Target, a thiamine diphosphokinase from Sulfitobacter: MKTTIVASNSPITVVGGGQVGPDDLKDALQLAPMCVAVDGGANLAVAQGVEIAALVGDFDSVTSETLSRIPSARQFKLAEQETTDFDKALRSVAAPLIVAVGFSGGRVDHQLAALSSLARHPHQRCLLIAGTQLIFLAPPNITLPTRAGDVVSVYPLAAVRGQSRGLEWPLDGLELSPLGRLGTSNRATGALTLSMDRPAALLMVPRDLMQQVAQALLRPDAAGWPALAE

Starting minibinder, 81 residues: SSDDDEEEKELLEGVRSLIRMYERKSPKNSNLTIKLGENGELKLTLERKGDSFSLAVNTENPDVAEKVLEIFEILVKEFKQ

Structure prediction before any mutation:
Amino acid sequence: MKTTIVASNSPITVVGGGQVGPDDLKDALQLAPMCVAVDGGANLAVAQGVEIAALVGDFDSVTSETLSRIPSARQFKLAEQETTDFDKALRSVAAPLIVAVGFSGGRVDHQLAALSSLARHPHQRCLLIAGTQLIFLAPPNITLPTRAGDVVSVYPLAAVRGQSRGLEWPLDGLELSPLGRLGTSNRATGALTLSMDRPAALLMVPRDLMQQVAQALLRPDAAGWPALAE
Amino acid sequence: SSDDDEEEKELLEGVRSLIRMYERKSPKNSNLTIKLGENGELKLTLERKGDSFSLAVNTENPDVAEKVLEIFEILVKEFKQ
Repeated sequence: MKTTIVASNSPITVVGGGQVGPDDLKDALQLAPMCVAVDGGANLAVAQGVEIAALVGDFDSVTSETLSRIPSARQFKLAEQETTDFDKALRSVAAPLIVAVGFSGGRVDHQLAALSSLARHPHQRCLLIAGTQLIFLAPPNITLPTRAGDVVSVYPLAAVRGQSRGLEWPLDGLELSPLGRLGTSNRATGALTLSMDRPAALLMVPRDLMQQVAQALLRPDAAGWPALAE
Repeated sequence: SSDDDEEEKELLEGVRSLIRMYERKSPKNSNLTIKLGENGELKLTLERKGDSFSLAVNTENPDVAEKVLEIFEILVKEFKQ
């Protein structure tokens, strides 16, 4: 079985075949100019004239016209069929930050799978663009320059606890869980400071904080999670 | 085996030299296929866009992939010096 890893010293944009808003790829490329396409994401990237550093996947949804425009040395077929396109992306890329577009929207089950994938790869710093929101796995701690009134959600994928400053409803002393208390629709009162005990909470913030979130995740002292033990 | 260790050392030195040459000459891309004896091959694709470097590693040997990626990480830090 062949292994493919695309590594970079800089943030990488990963584009998939899901729904992409009119400015999503352009905005991602401003943060992360090196582009990796996963399966059908290649069709969009090529249609927008974006040069692809690598195409990974099984290529079932990539048109023959799109393939003809990508050098064969940049095409990397994956044999594995048990994972989603987003899992393929997160397993195939190594970068200080991954900016993901085209992995959300459409069917709800696909959206749930994408959200689950963020927690399945806790060592990856991945910023998912999802319409008017940014979604990423909450690191052990983070400070963001949120503004009063910003909608902030802390969504648990498992039982988690945390501490916060700058939320209208503080997390301190609460247990969040998918079958209990959810942290959706919270509101910033100013700058946010957040800490989490486990790699199992998704942080969702307004799209227009994209530059600030990227900077927070890229700081040399940014806290991170280890990869899941196999 | 000392022969396997020496062959691996020569491979990694060759990879290091390739990455340094790529940085110095700054071609748009470069690719290389290296035979790993009975263990298949190692395909490397280097890309550059501005100050961003990427390395795609494709191989049947995940241990070699890991070592090549470690070399890339080290050398890329030197490129920014």

The site centres on the target's N-terminal strand, which pairs with the binder's third strand through backbone hydrogen bonds at target T3, I5, A7 and N9. The binder's second helix rests against the same stretch, while its sheet reaches target P33, M34, A73, R74 and F76. All structures and outcomes here are computed predictions, plausible but untested by experiment. Each mutant is compared with its parent, the best design so far.

## Mutant 1: R to H at position 48

Binder R48, on the second strand, has no steady contact with the target. The binder bearing H is predicted to underperform the parent. H48 makes no lasting contact either, and hydrogen bonds to target S8, N9 and A73 disappear elsewhere. The effect is presumably indirect.

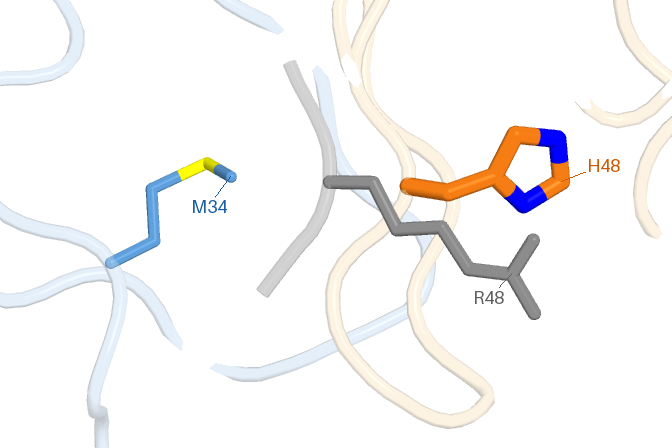
R to H at binder position 48 near target M34, with the old side chain gray, the new one orange and target residues blue. Only one of the repeated predictions is pictured each time, with dashes for its possible hydrogen bonds; the discussion ignores those that don't recur across predictions.

## Mutant 2: L to A at position 55

Binder L55, on the third strand, pairs with target A7 through its backbone. Modelled against the target, the A variant shows a loss in affinity. The pairing survives, but binder T45 loses its hydrogen bond to target A73. A methyl group may be too small to support the strand.

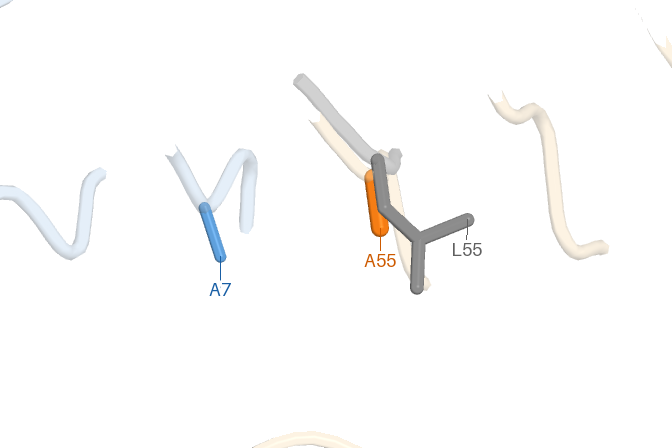
L to A at binder position 55, with target A7.

## Mutant 3: V to A at position 57

Binder V57, further along that strand, shares backbone hydrogen bonding with target I5. With A here, predicted binding deteriorates sharply. The backbone bond remains, so the likely cost is the branched hydrophobic side chain, which suits a β-strand better than A does.

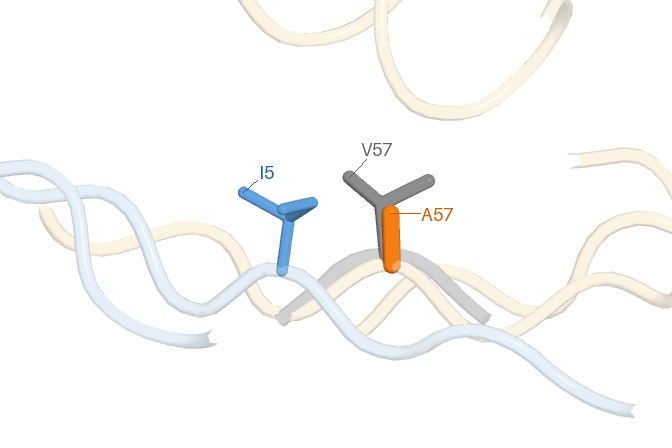
V to A at binder position 57, with target I5.

## Mutant 4: F to L at position 72

Binder F72, on the second helix, lies against target A7 and S8. The L variant is predicted to be a much weaker binder than the parent. It cannot be placed reliably on the target, so its contacts are unknown. The broad aromatic ring may cover this stretch as L cannot.

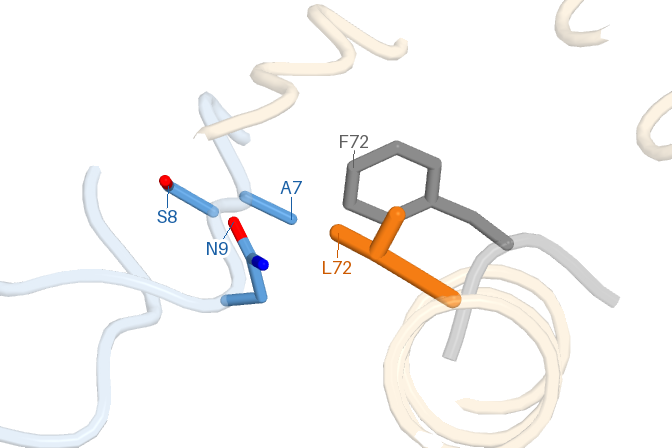
F to L at binder position 72, with target A7, S8 and N9.

## Mutant 5: K to H at position 49

Binder K49, on the second strand, rests on target P33 and hydrogen-bonds to its backbone. Given H, predicted binding drops. H49 holds no steady contact, and hydrogen bonds to target A73 and N9 also go. The shorter side chain probably lacks the reach of K.

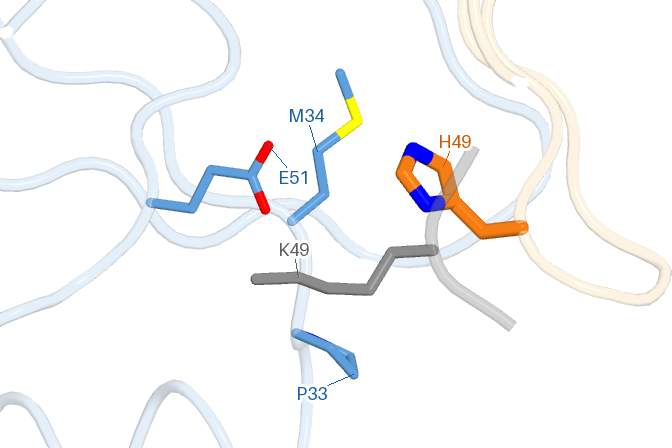
K to H at binder position 49, with target P33, M34 and E51.

## Mutant 6: N to K at position 58

Binder N58, on the third strand, hydrogen-bonds to target T4 and touches F76. Under this substitution, computed affinity moves steeply downward. No dependable pose emerges. A long cation may be unable to replace the compact amide, and could be repelled by nearby target K2.

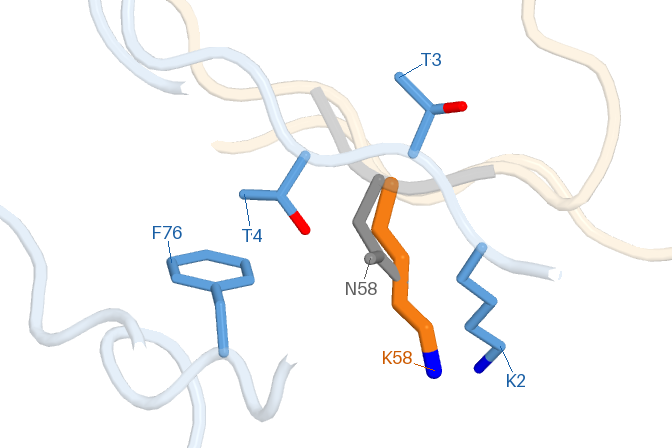
N to K at binder position 58, overlaid on the parent's pose, with target K2, T3, T4 and F76.

## Mutant 7: V to S at position 57

The parent still has V57, paired with target I5. The binder bearing S is predicted to fall far short of the parent. Its position on the target is uncertain. Like A, S removes hydrophobic bulk, and it adds a hydroxyl that is probably costly to bury.

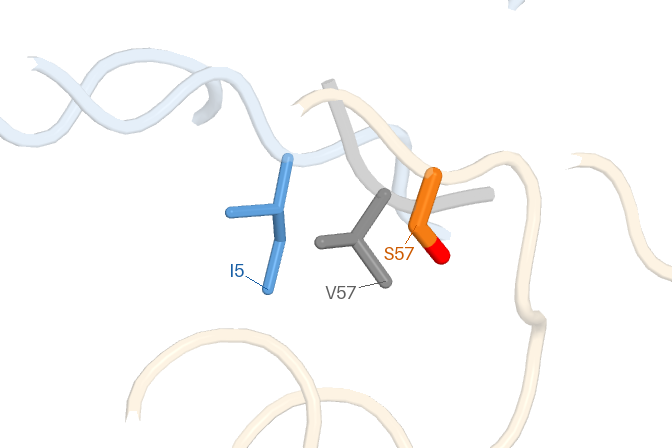
V to S at binder position 57, with target I5.

## Mutant 8: T to D at position 59

Binder T59 ends the strand pairing with a backbone bond to target T3. The D variant shows a computed loss in affinity. D59 gives up that bond and only grazes target K77 and L78, while the salt bridge between binder E47 and target R74 breaks. D is a poor strand former and may fray this end.

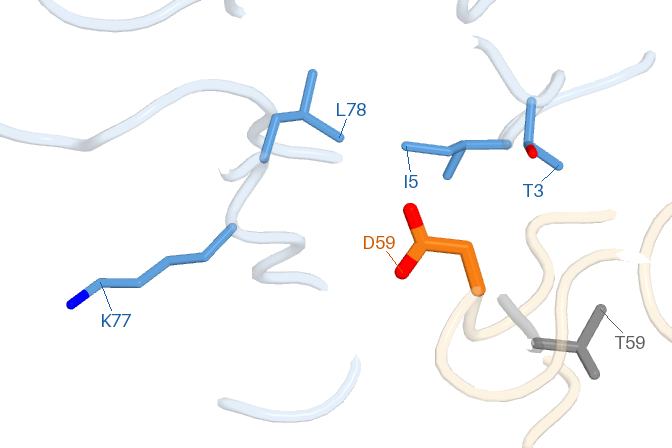
T to D at binder position 59, with target T3, I5, K77 and L78.

## Mutant 9: F to W at position 53

Binder F53 begins the third strand, its backbone hydrogen-bonded to target S8 and N9. With W here, predicted binding improves over the parent. The contacts are unchanged and do not explain the gain, although the larger ring might steady the strand. W53 is carried forward.

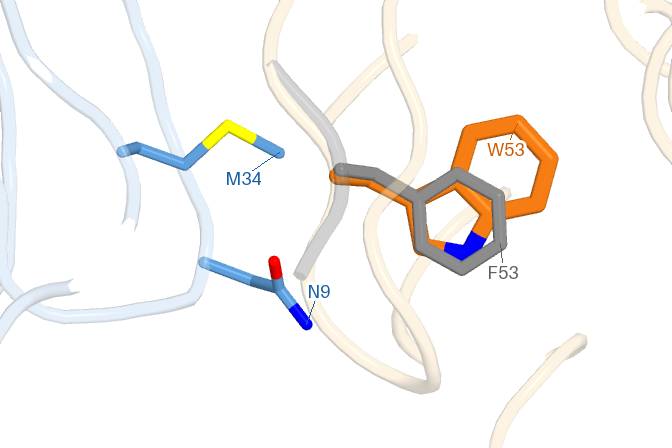
F to W at binder position 53, with target N9 and M34.

## Mutant 10: V to A at position 57

This substitution recurs in the W53 parent, where V57 still pairs with target I5. The A variant is predicted to be a far weaker binder. The backbone bond again persists, suggesting that W53 cannot compensate for the missing side-chain bulk.

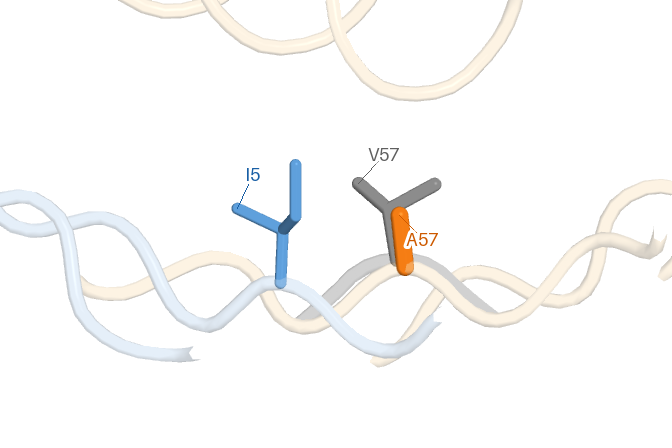
V to A at binder position 57, with target I5.

## Mutant 11: S to V at position 54

Binder S54, on the third strand, sits against target M34. Given V, predicted binding rises. V54 keeps that contact, and binder V57 now packs against target I5. Binder T33 and K43 replace N31 and T45 at target A73, and binder K49 loses its bond to target P33. V probably suits both the strand and its nonpolar neighbour better than S. V54 joins W53 in the parent.

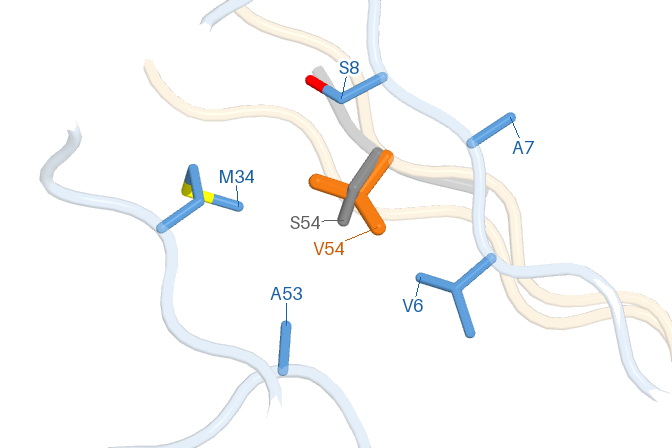
S to V at binder position 54, with target V6, A7, S8, M34 and A53.

## Mutant 12: V to A at position 57

In this parent, binder V57 both pairs with and packs against target I5. Under the substitution, computed affinity moves downward, though less steeply than before. A57 keeps the backbone bond but loses the packing, consistent with a need for hydrophobic bulk. Binder K43 shifts its hydrogen bond from target A73 to Q75.

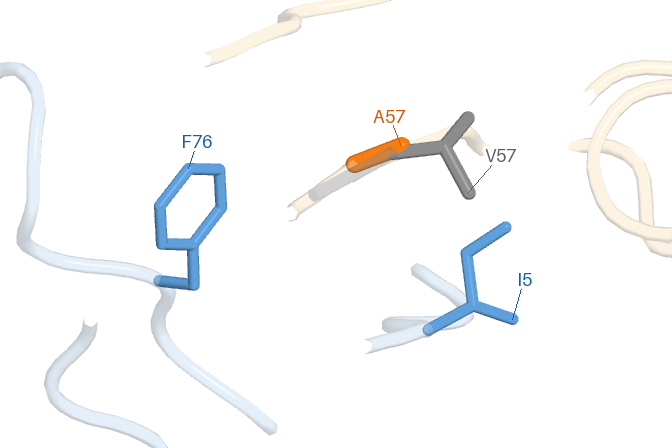
V to A at binder position 57, with target I5 and F76.

## Mutant 13: A to R at position 65

Binder A65, on the second helix, only brushes target T3 and I5. The binder bearing R is predicted to underperform the parent by a wide margin. R65 hydrogen-bonds to the backbone of target K2 and T4 and leans on T4, but the pose shifts, and binder T33 and K43 leave target A73. The space seems too tight for a long, charged residue.

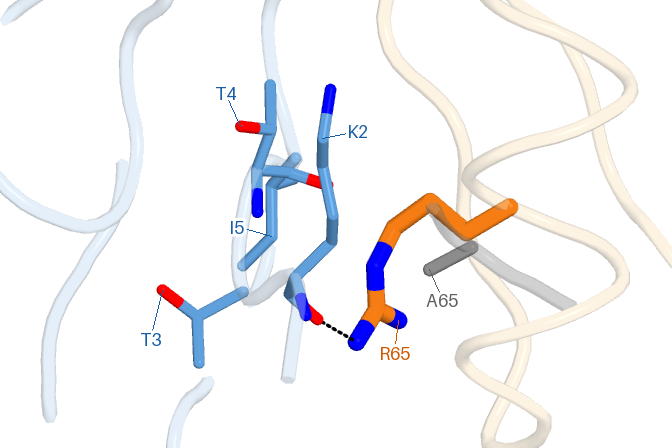
A to R at binder position 65, with target K2, T3, T4 and I5.

## Mutant 14: L to M at position 55

Binder L55 still meets target A7 through its backbone. Modelled against the target, the M variant shows a gain in affinity. The pairing holds, and binder A65 now settles against target I5. Unlike A, M retains hydrophobic bulk, and its flexibility may let the helix sit closer. M55 is carried forward.

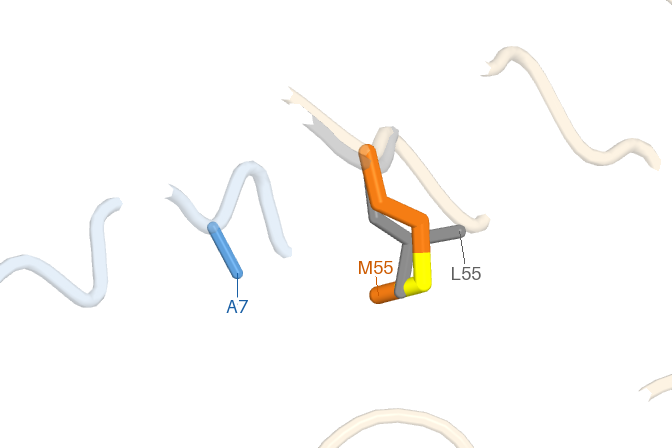
L to M at binder position 55, with target A7.

## Mutant 15: A to L at position 56

Binder A56, midway along the third strand, touches target F76. With L here, predicted binding deteriorates. L56 reaches target V6 as well as F76, but binder T33 and K43 lose their hold on target A73. The extra bulk may push the neighbouring strands away.

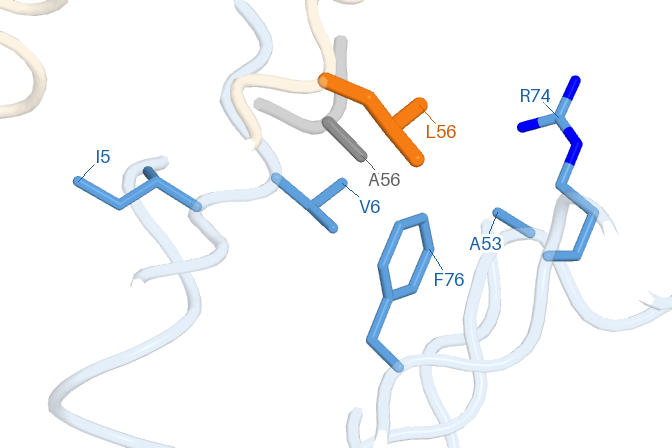
A to L at binder position 56, with target I5, V6, A53, R74 and F76.

## The resulting design

The best design carries W53, V54 and M55. It is predicted to bind far better than the starting design, with a confidently modelled interface.

Its sequence: SSDDDEEEKELLEGVRSLIRMYERKSPKNSNLTIKLGENGELKLTLERKGDSWVMAVNTENPDVAEKVLEIFEILVKEFKQ

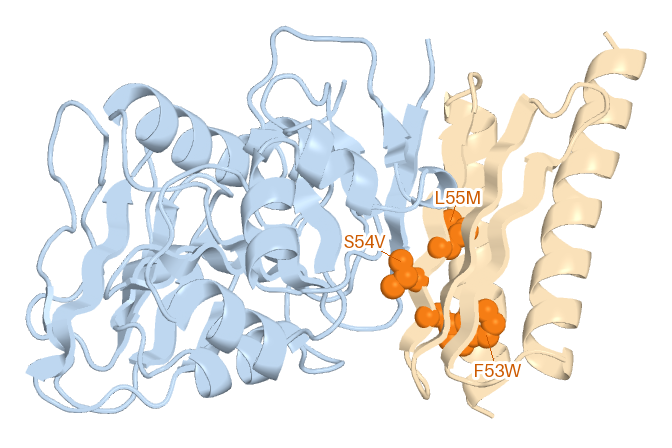
The final complex, with the target pale blue, the binder pale orange and side chains that differ from the start as orange spheres.

The predictions favor a binder whose residues 53 to 59 pair with the target's N-terminal strand and carry well-fitted side chains. Hydrophobic residues suit much of this stretch: W at 53, V at 54 against target M34, M at 55, and V at 57 against target I5. Position 56 favors small A beside target F76, position 58 the amide of N for target T4, and position 59 strand-forming T.

On the binder's helix, the model favors small A65 beside target I5 and aromatic F72 over target A7 and S8. At the periphery, the binder retains R48, K49 against target M34, K43 at target A73, and the salt bridge from E47 to target R74. The changes to avoid are shrinking binder positions 55, 57 or 72, crowding 56 or 65, placing K at 58 or D at 59, and putting H at 48 or 49.